Designing a minibinder for a CS domain-containing protein

The target is a CS domain-containing protein from Diacronema lutheri.

Target sequence: MSATVHWAQRAGTVYLTWEYVAAKDVTVTLSDAALSFSATVGDKQLAMADMALGGAIVPAESKWFANDRCVQAILKKAKVEWWDKLCADRAFKPFVKPDWSRWVEEDDAEYAGRINGIDFDGAGGDWDDEADSDDDDVPLDDLDVSVPKEPQ

Starting binder sequence: SPSSADALDAFLEELRDEIEEVNRGPDSVTIRLAADDIDPDELDDRIMDYLMDVLPADMNVIMRAYEEDGRNVLRVTFKRNPAG

Predicted starting complex, target first:
């Protein structure tokens, strides 16, 4: 049975997450440009066999973690560059999903890295990509406009 | 490895109020929680986020929660990549 992975990246790093509860016999095997995953969930075997990666990695500097709720991996890229895809093999396309909790676009990461990134969101409302859906948490100075719009 | 366990020990100091006992094995650290109402999943998440950020390269981690003598226990096992 094929496993599904959620992924995100930075210029030097790939983040992978397999969201499987109580996975046992977890194995993550890395080569210079491929990854295999296997685990047992209940009585089912889950696997990703020899998934070719979008670029080269350094297995000796890459690591994985497992707990009762998921398996996560941090892959060290061999070259500092952004990948177009985690895996170009279309056979894996249904099993590779974005990790939206860690997802950053290349242009945003480069801008954020120059200006100390994610900690910058305290500087006001012009950073609206992540918070444009909910104004209730807008800083109080936006709510300090004391003139409500009510014509008589 | 001693350096991986040392990194975890430094983080566990910040969690002193939630931990009753820490036992170190050759490849593992076993953490007994201070009370039975402390959520082991929340501690697991915090430890996992920390370890993913700070562990040396080539170190893999398995965390398992279980109950022992009416108390929640987290076992953290360290495994090195076979390729070095």
């Amino acid at each position: 049975m094929s496993a599904t992975v959620h992924w995100a990246q930075r210029a030097g790093t790939v983040y992978l997450t397999w969201e499987y509860v109580a996975a046992k016999d977890v194995t993550v095997t890395l080569s210079d440009a491929a990854l295999s995953f296997s685990a047992t969930v209940g009585d089912k075997q889950l696997a990703m066999a020899d998934m070719a990666l979008g670029g080269a990695i350094v297995p000796a500097e890459s690591k994985w973690f497992a707990n009762d709720r998921c398996v996560q991996a941090i892959l060290k890229k061999a070259k500092v560059e952004w990948w177009d895809k985690l895996c170009a093999d279309r056979a894996f396309k249904p099993f590779v999903k974005p990790d939206w909790s860690r997802w950053v676009e290349e242009d945003d990461a480069e801008y954020a890295g120059r200006i100390n990134g994610i900690d910058f969101d305290g500087a006001g409302g012009d950073w609206d990509d992540e918070a444009d859906s909910d104004d209730d948490d807008v800083p109080l100075d936006d709510l300090d406009v004391s003139v409500p719009k009510e014509p008589q | 490895s001693p350096s991986s366990a040392d990194a975890l020990d430094a983080f566990l100091e910040e969690l002193r109020d939630e931990i009753e006992e820490v036992n170190r094995g050759p490849d593992s650290v076993t953490i007994r929680l201070a009370a039975d109402d402390i959520d082991p999943d929340e501690l697991d998440d915090r430890i996992m986020d920390y370890l993913m950020d700070v562990l040396p390269a080539d170190m893999n981690v398995i965390m398992r929660a279980y109950e022992e003598d009416g108390r929640n226990v987290l076992r953290v096992t360290f495994k090195r990549n076979p390729a070095g």

Nothing here is measured: all structures and effects on binding are computed predictions.

The first trial is Arg64Glu, at a residue in the binder's third strand that hydrogen-bonds to the backbone of target Ala23 and Asn67. Predicted binding by the variant trails that of the starting design, which remains the current lead. Glutamate finds no stable partner, and binder Asn81 loses its bond to target Ser62. A carboxylate cannot donate hydrogen bonds to backbone carbonyls as arginine can, which probably explains the loss.

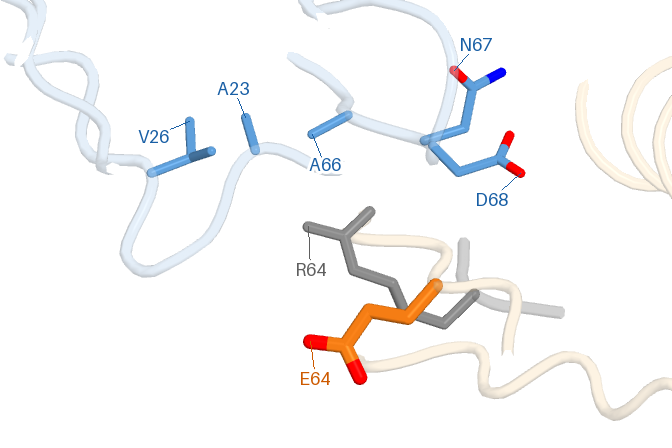
Arg64Glu near target Ala23, Asn67 and Asp68, with the old side chain gray, the new one orange and target residues blue. Here and below, any dashes link polar atoms that lie close in one sampled model; the description keeps to bonds found in a majority of the models.

Asp45Arg reverses a charge in the binder's second helix that forms a salt bridge with target Arg69. The variant's predicted affinity for the target decreases. The arginine makes no lasting contact, the binder repositions, and neighboring Asp44 also loses its bridge to target Arg69. Like charges probably repel here.

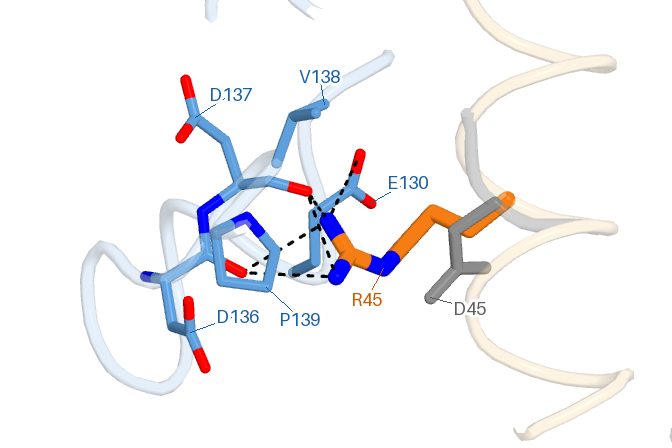
Asp45Arg with target Glu130 and Asp136 to Pro139, the old binder overlaid on the new pose.

Leu51Val shortens a residue in the same helix that has no consistent target contact. In this model, the swap appears to leave the binder far worse at binding the target. No reliable bound arrangement emerges. Valine branches close to the backbone and suits helices less well than leucine, so it may disturb the binder's own structure.

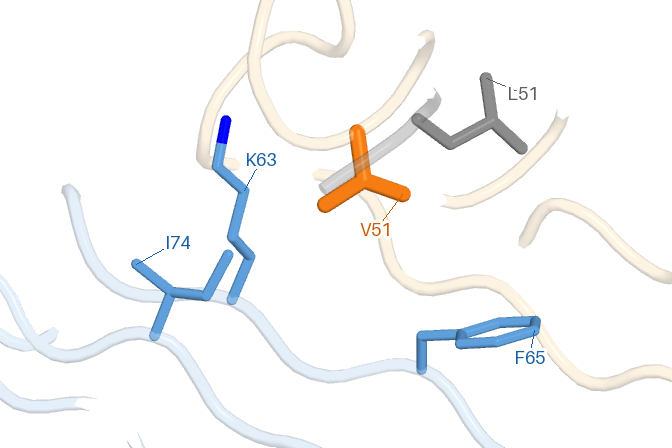
Leu51Val near target Lys63, Phe65 and Ile74.

Arg64Ala trims away the binder side chain that reaches the backbone of target Ala23 and Asn67. Modelled binding falls short of the current lead's. Alanine only grazes target Asp68. Since neutral and acidic replacements both do worse, the missing arginine hydrogen bonds are a likelier common cause than charge repulsion alone.

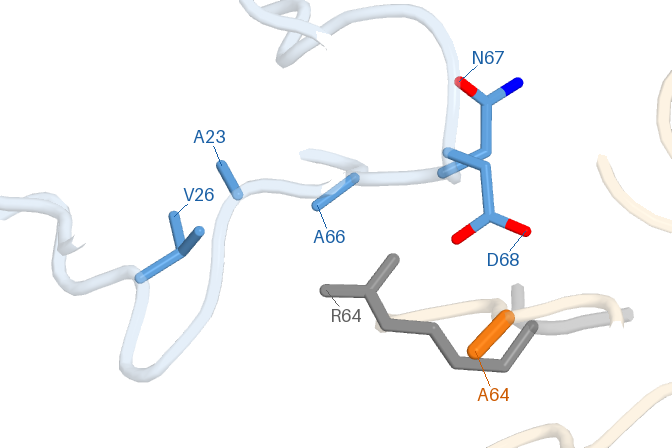
Arg64Ala near target Ala23, Asn67 and Asp68.

Val54Gln makes a residue in the binder's second helix polar; the valine has no regular partner on the target. Predicted affinity is about maintained, and the current lead stays. Glutamine has no partner either, which may explain the tolerance, although binder Asn81 gives up its bond to target Ser62.

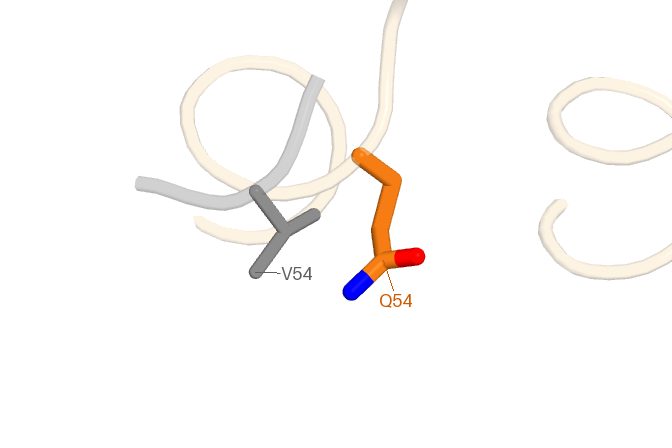
Asp-free close-up of the binder at Val54Gln, with no target residue near enough to draw.

Asp58Gly removes the side chain of a binder loop residue that just brushes target Ala60 and Ser62. In this model, the swap appears to improve binding, and the variant becomes the current lead. Gly58 forms backbone-to-backbone hydrogen bonds with both target residues. Glycine can adopt backbone angles that other residues resist, which probably lets the loop settle against the target.

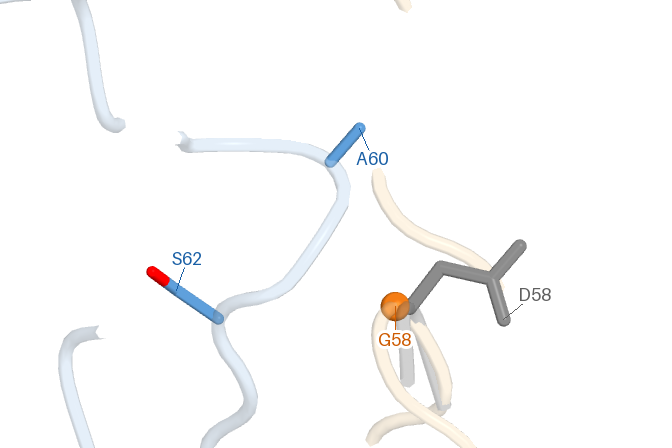
Asp58Gly with target Ala60 and Ser62, the old binder overlaid on the new pose.

Val61Ala shrinks a residue in the binder's third strand that pairs through its backbone with target Trp64 and Ala66 and rests against Phe65. Predicted binding surpasses that of the current lead, so this swap joins Gly58. Alanine keeps those contacts, while binder Met48 reaches target Cys70 and binder Asn60 gains a hydrogen bond to target Trp64. The smaller side chain may let the surfaces fit more closely.

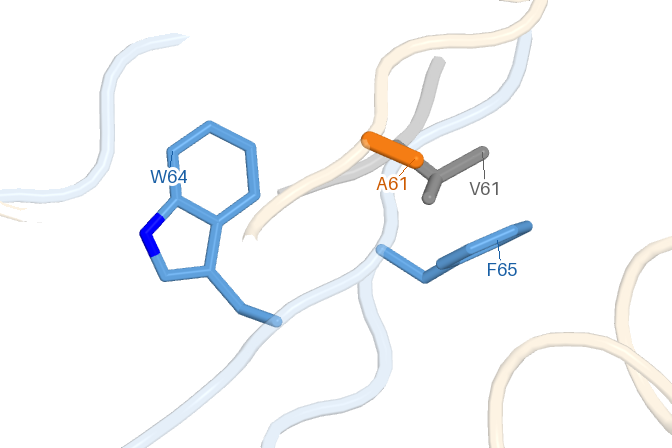
Val61Ala beside target Trp64 and Phe65.

Met63Lys adds a charge to the same strand, where methionine lies against target Phe65 and shares backbone hydrogen bonding with Ala66. The variant's computed affinity drops sharply. Lysine keeps the backbone pairing but touches target Asn67 instead of Phe65, and binder Asn60 loses its bonds to target Trp64. Contacts gained elsewhere do not compensate, probably because a charged tip is costly beside this hydrophobic patch.

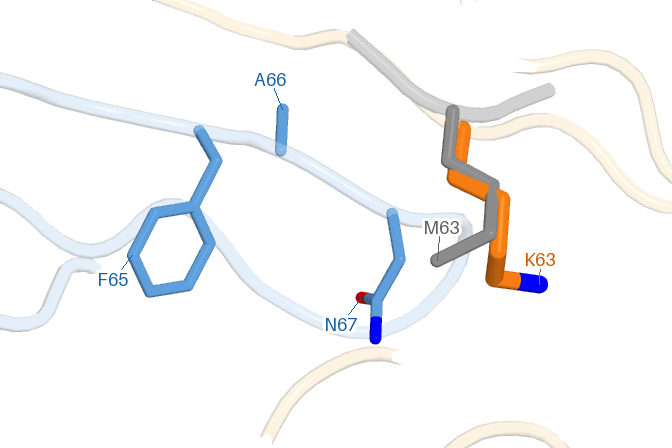
Met63Lys beside target Phe65, Ala66 and Asn67.

Pro56Arg replaces a binder loop proline that only skims target Lys63. The model suggests that this leaves the binder much worse at binding. Arginine holds no target contact, and binder Ile62 newly meets target Ala66. The contacts do not explain the loss, but proline's ring may be needed to shape the loop.

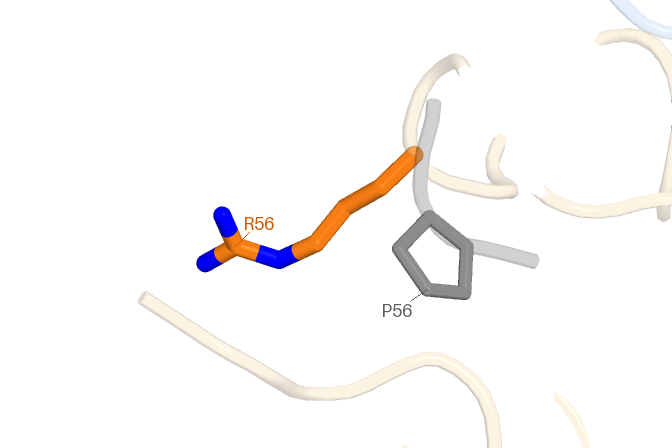
Pro56Arg, with no target residue near enough to draw.

Ile47Val shortens a residue in the binder's second helix that makes no lasting target contact. Predicted binding lags behind the current lead's. Valine also stays clear of the target, yet binder Asp44 loses its bridge to target Arg69 and binder Asn81 its bond to target Pro59. Looser packing within the binder may displace these side chains.

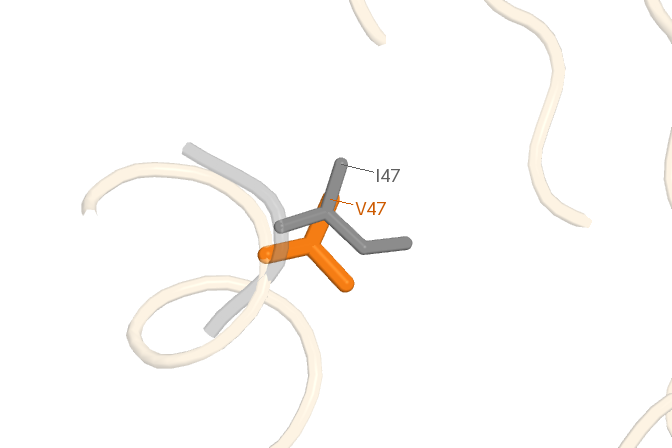
Ile47Val, with no target residue in range.

Asn81Val changes a loop residue near the binder's C-terminus that hydrogen-bonds to the backbone of target Pro59 and Ser62 and leans on Pro59. Predicted affinity decreases steeply. Valine makes no stable contact, and the binder sits differently on the target. Its hydrocarbon side chain cannot replace the amide's hydrogen bonds, which probably anchor this edge of the interface.

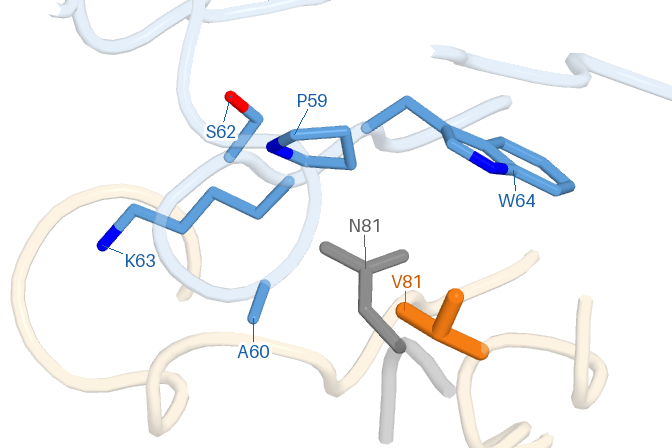
Asn81Val near target Pro59, Ser62 and Trp64.

Asp44Thr neutralizes a residue in the binder's second helix that nestles against target Asn67, hydrogen-bonds to it and forms a salt bridge with Arg69. In this model, the swap appears to weaken binding. Threonine keeps only a glancing contact with target Asn67. Its hydroxyl cannot supply a negative charge for Arg69, a likely reason for the decline.

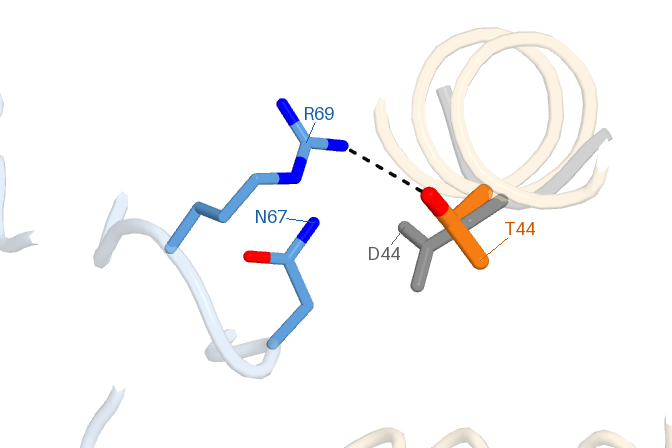
Asp44Thr beside target Asn67 and Arg69.

Pro56Tyr puts an aromatic side chain in place of the binder proline lying lightly against target Lys63. Modelled binding trails the current lead's by a wide margin. Tyrosine finds no partner, and binder Met48 leaves target Cys70. That residues as different as arginine and tyrosine both cost so much suggests that proline's backbone constraint is what matters.

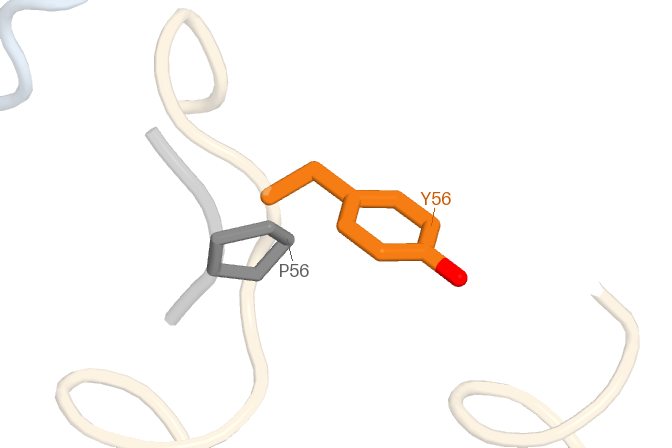
Pro56Tyr, with no target residue close enough to show.

Leu55Phe enlarges a binder loop residue whose backbone hydrogen-bonds to target Lys63. The variant's expected affinity falls. Phenylalanine keeps that bond and meets target Phe65, and binder Asn81 gains a bond to target Trp64. However, binder Asn60 loses its bonds to Trp64 and binder Met48 parts from target Cys70. The ring may fit only by displacing its neighbors.

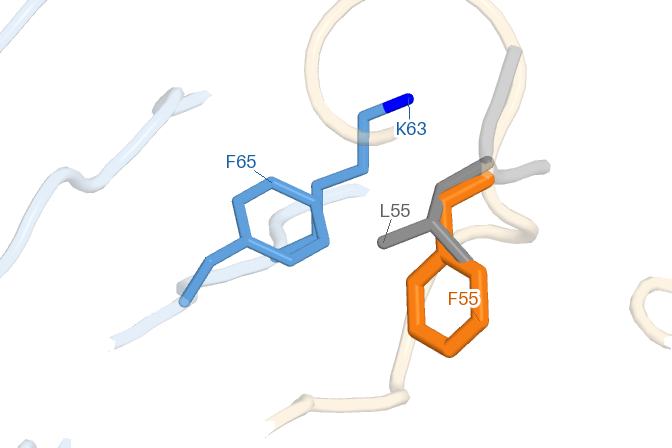
Leu55Phe beside target Lys63 and Phe65.

Ala57Leu adds bulk in the same loop, where alanine sits against target Glu61. In this model, the binder appears far worse at binding the target. Leucine still touches Glu61, but binder Met48 and Met52 lose contact with target Cys70 and Gln72, respectively. A large side chain here may pry the helix away from the target.

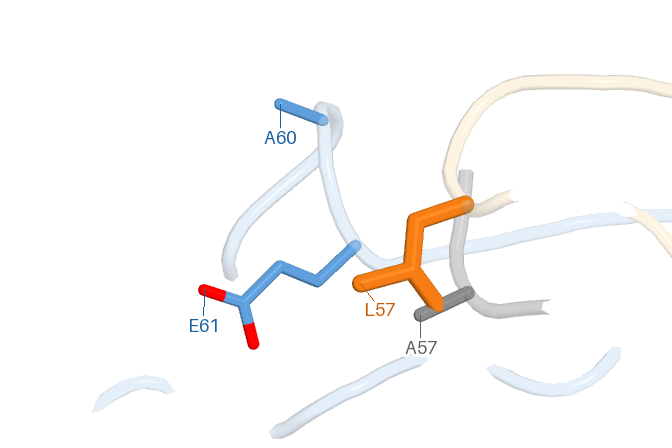
Ala57Leu beside target Ala60 and Glu61.

Asp17Tyr changes a residue in the binder's first helix with no steady hold on the target. Predicted binding exceeds that of the current lead, and the swap is carried forward with Gly58 and Ala61. Tyrosine makes no lasting target contact either. Elsewhere, binder Leu51 and Leu55 gain contacts with target Lys63, and binder Met59 pairs with the backbone of target Trp64, while binder Met48, Met52 and Asn60 each give up some contact. The benefit seems indirect, and its cause is unclear.

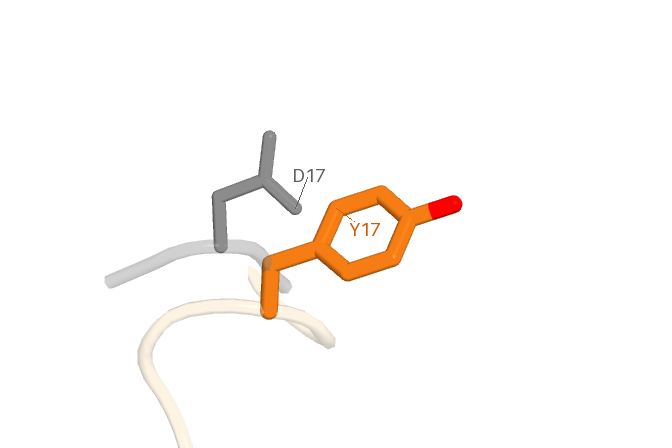
Asp17Tyr, the old binder overlaid on the new pose, with no target residue in range.

Asn23Glu adds a charge to the binder's first strand, at a residue without a regular target partner. Computed affinity decreases. Glutamate has no partner either, and the backbone bond from binder Leu51 to target Lys63 disappears. The contacts offer no direct explanation.

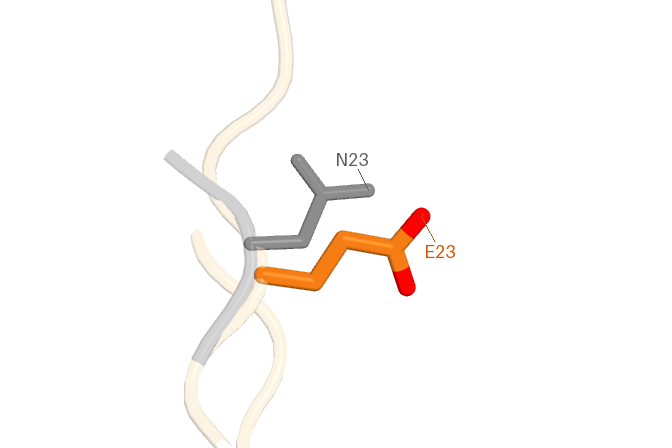
Asn23Glu, with no target residue near enough to draw.

Leu55Ile changes the branching of a binder residue that now lies against target Lys63 and Phe65 as well as bonding to Lys63 through its backbone. In this model, the swap appears to weaken binding greatly. Isoleucine retains these contacts, but binder Met48 loses target Ala66 and Asn67, and binder Leu51 loses its bond to target Lys63. Together with the phenylalanine result, this suggests that leucine's particular shape helps seat the adjoining helix.

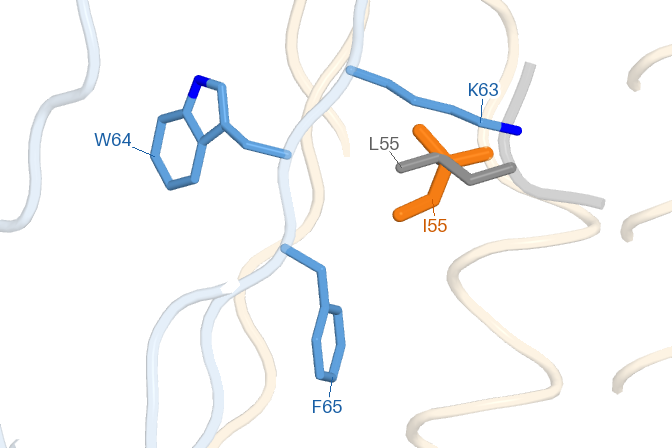
Leu55Ile beside target Lys63, Trp64 and Phe65.

The best design carries Asp17Tyr, Asp58Gly and Val61Ala. It is predicted to bind far better than the starting design, and its interface is modelled with confidence.

Final binder sequence: SPSSADALDAFLEELRYEIEEVNRGPDSVTIRLAADDIDPDELDDRIMDYLMDVLPAGMNAIMRAYEEDGRNVLRVTFKRNPAG

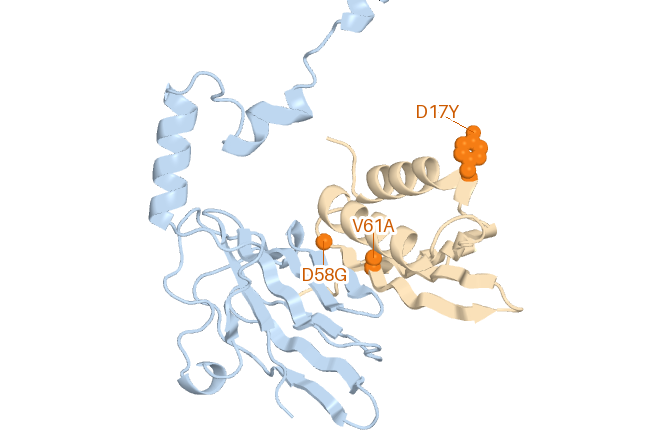
The final complex, with the target pale blue, the binder pale orange and the changed side chains as orange spheres.

The predictions favor a binder that pairs its backbone with the target strand around Trp64 and Ala66, here through binder Met59, Ala61 and Met63. Alanine does better than valine at binder position 61. Hydrophobic side chains from binder Met48, Leu51, Met52 and Leu55 cover target Phe65, and binder Met63 is better left as methionine than made lysine. The binder loop leading into the strand does best with Leu55, Pro56, a small Ala57 and a flexible Gly58.

Around this center, the predictions favor matched polar groups: acidic binder Asp44 and Asp45 facing target Arg69, binder Arg64 reaching target Asp68 and the backbone of Ala23 and Asn67, and the amide of binder Asn81 bonding to target Ser62 and Trp64. They argue against removing these groups, reversing their charges or crowding the loop. Residues with little or no direct contact also deserve care, since the models prefer tyrosine to aspartate at binder position 17 and penalize even the modest shortening of binder Ile47 or Leu51.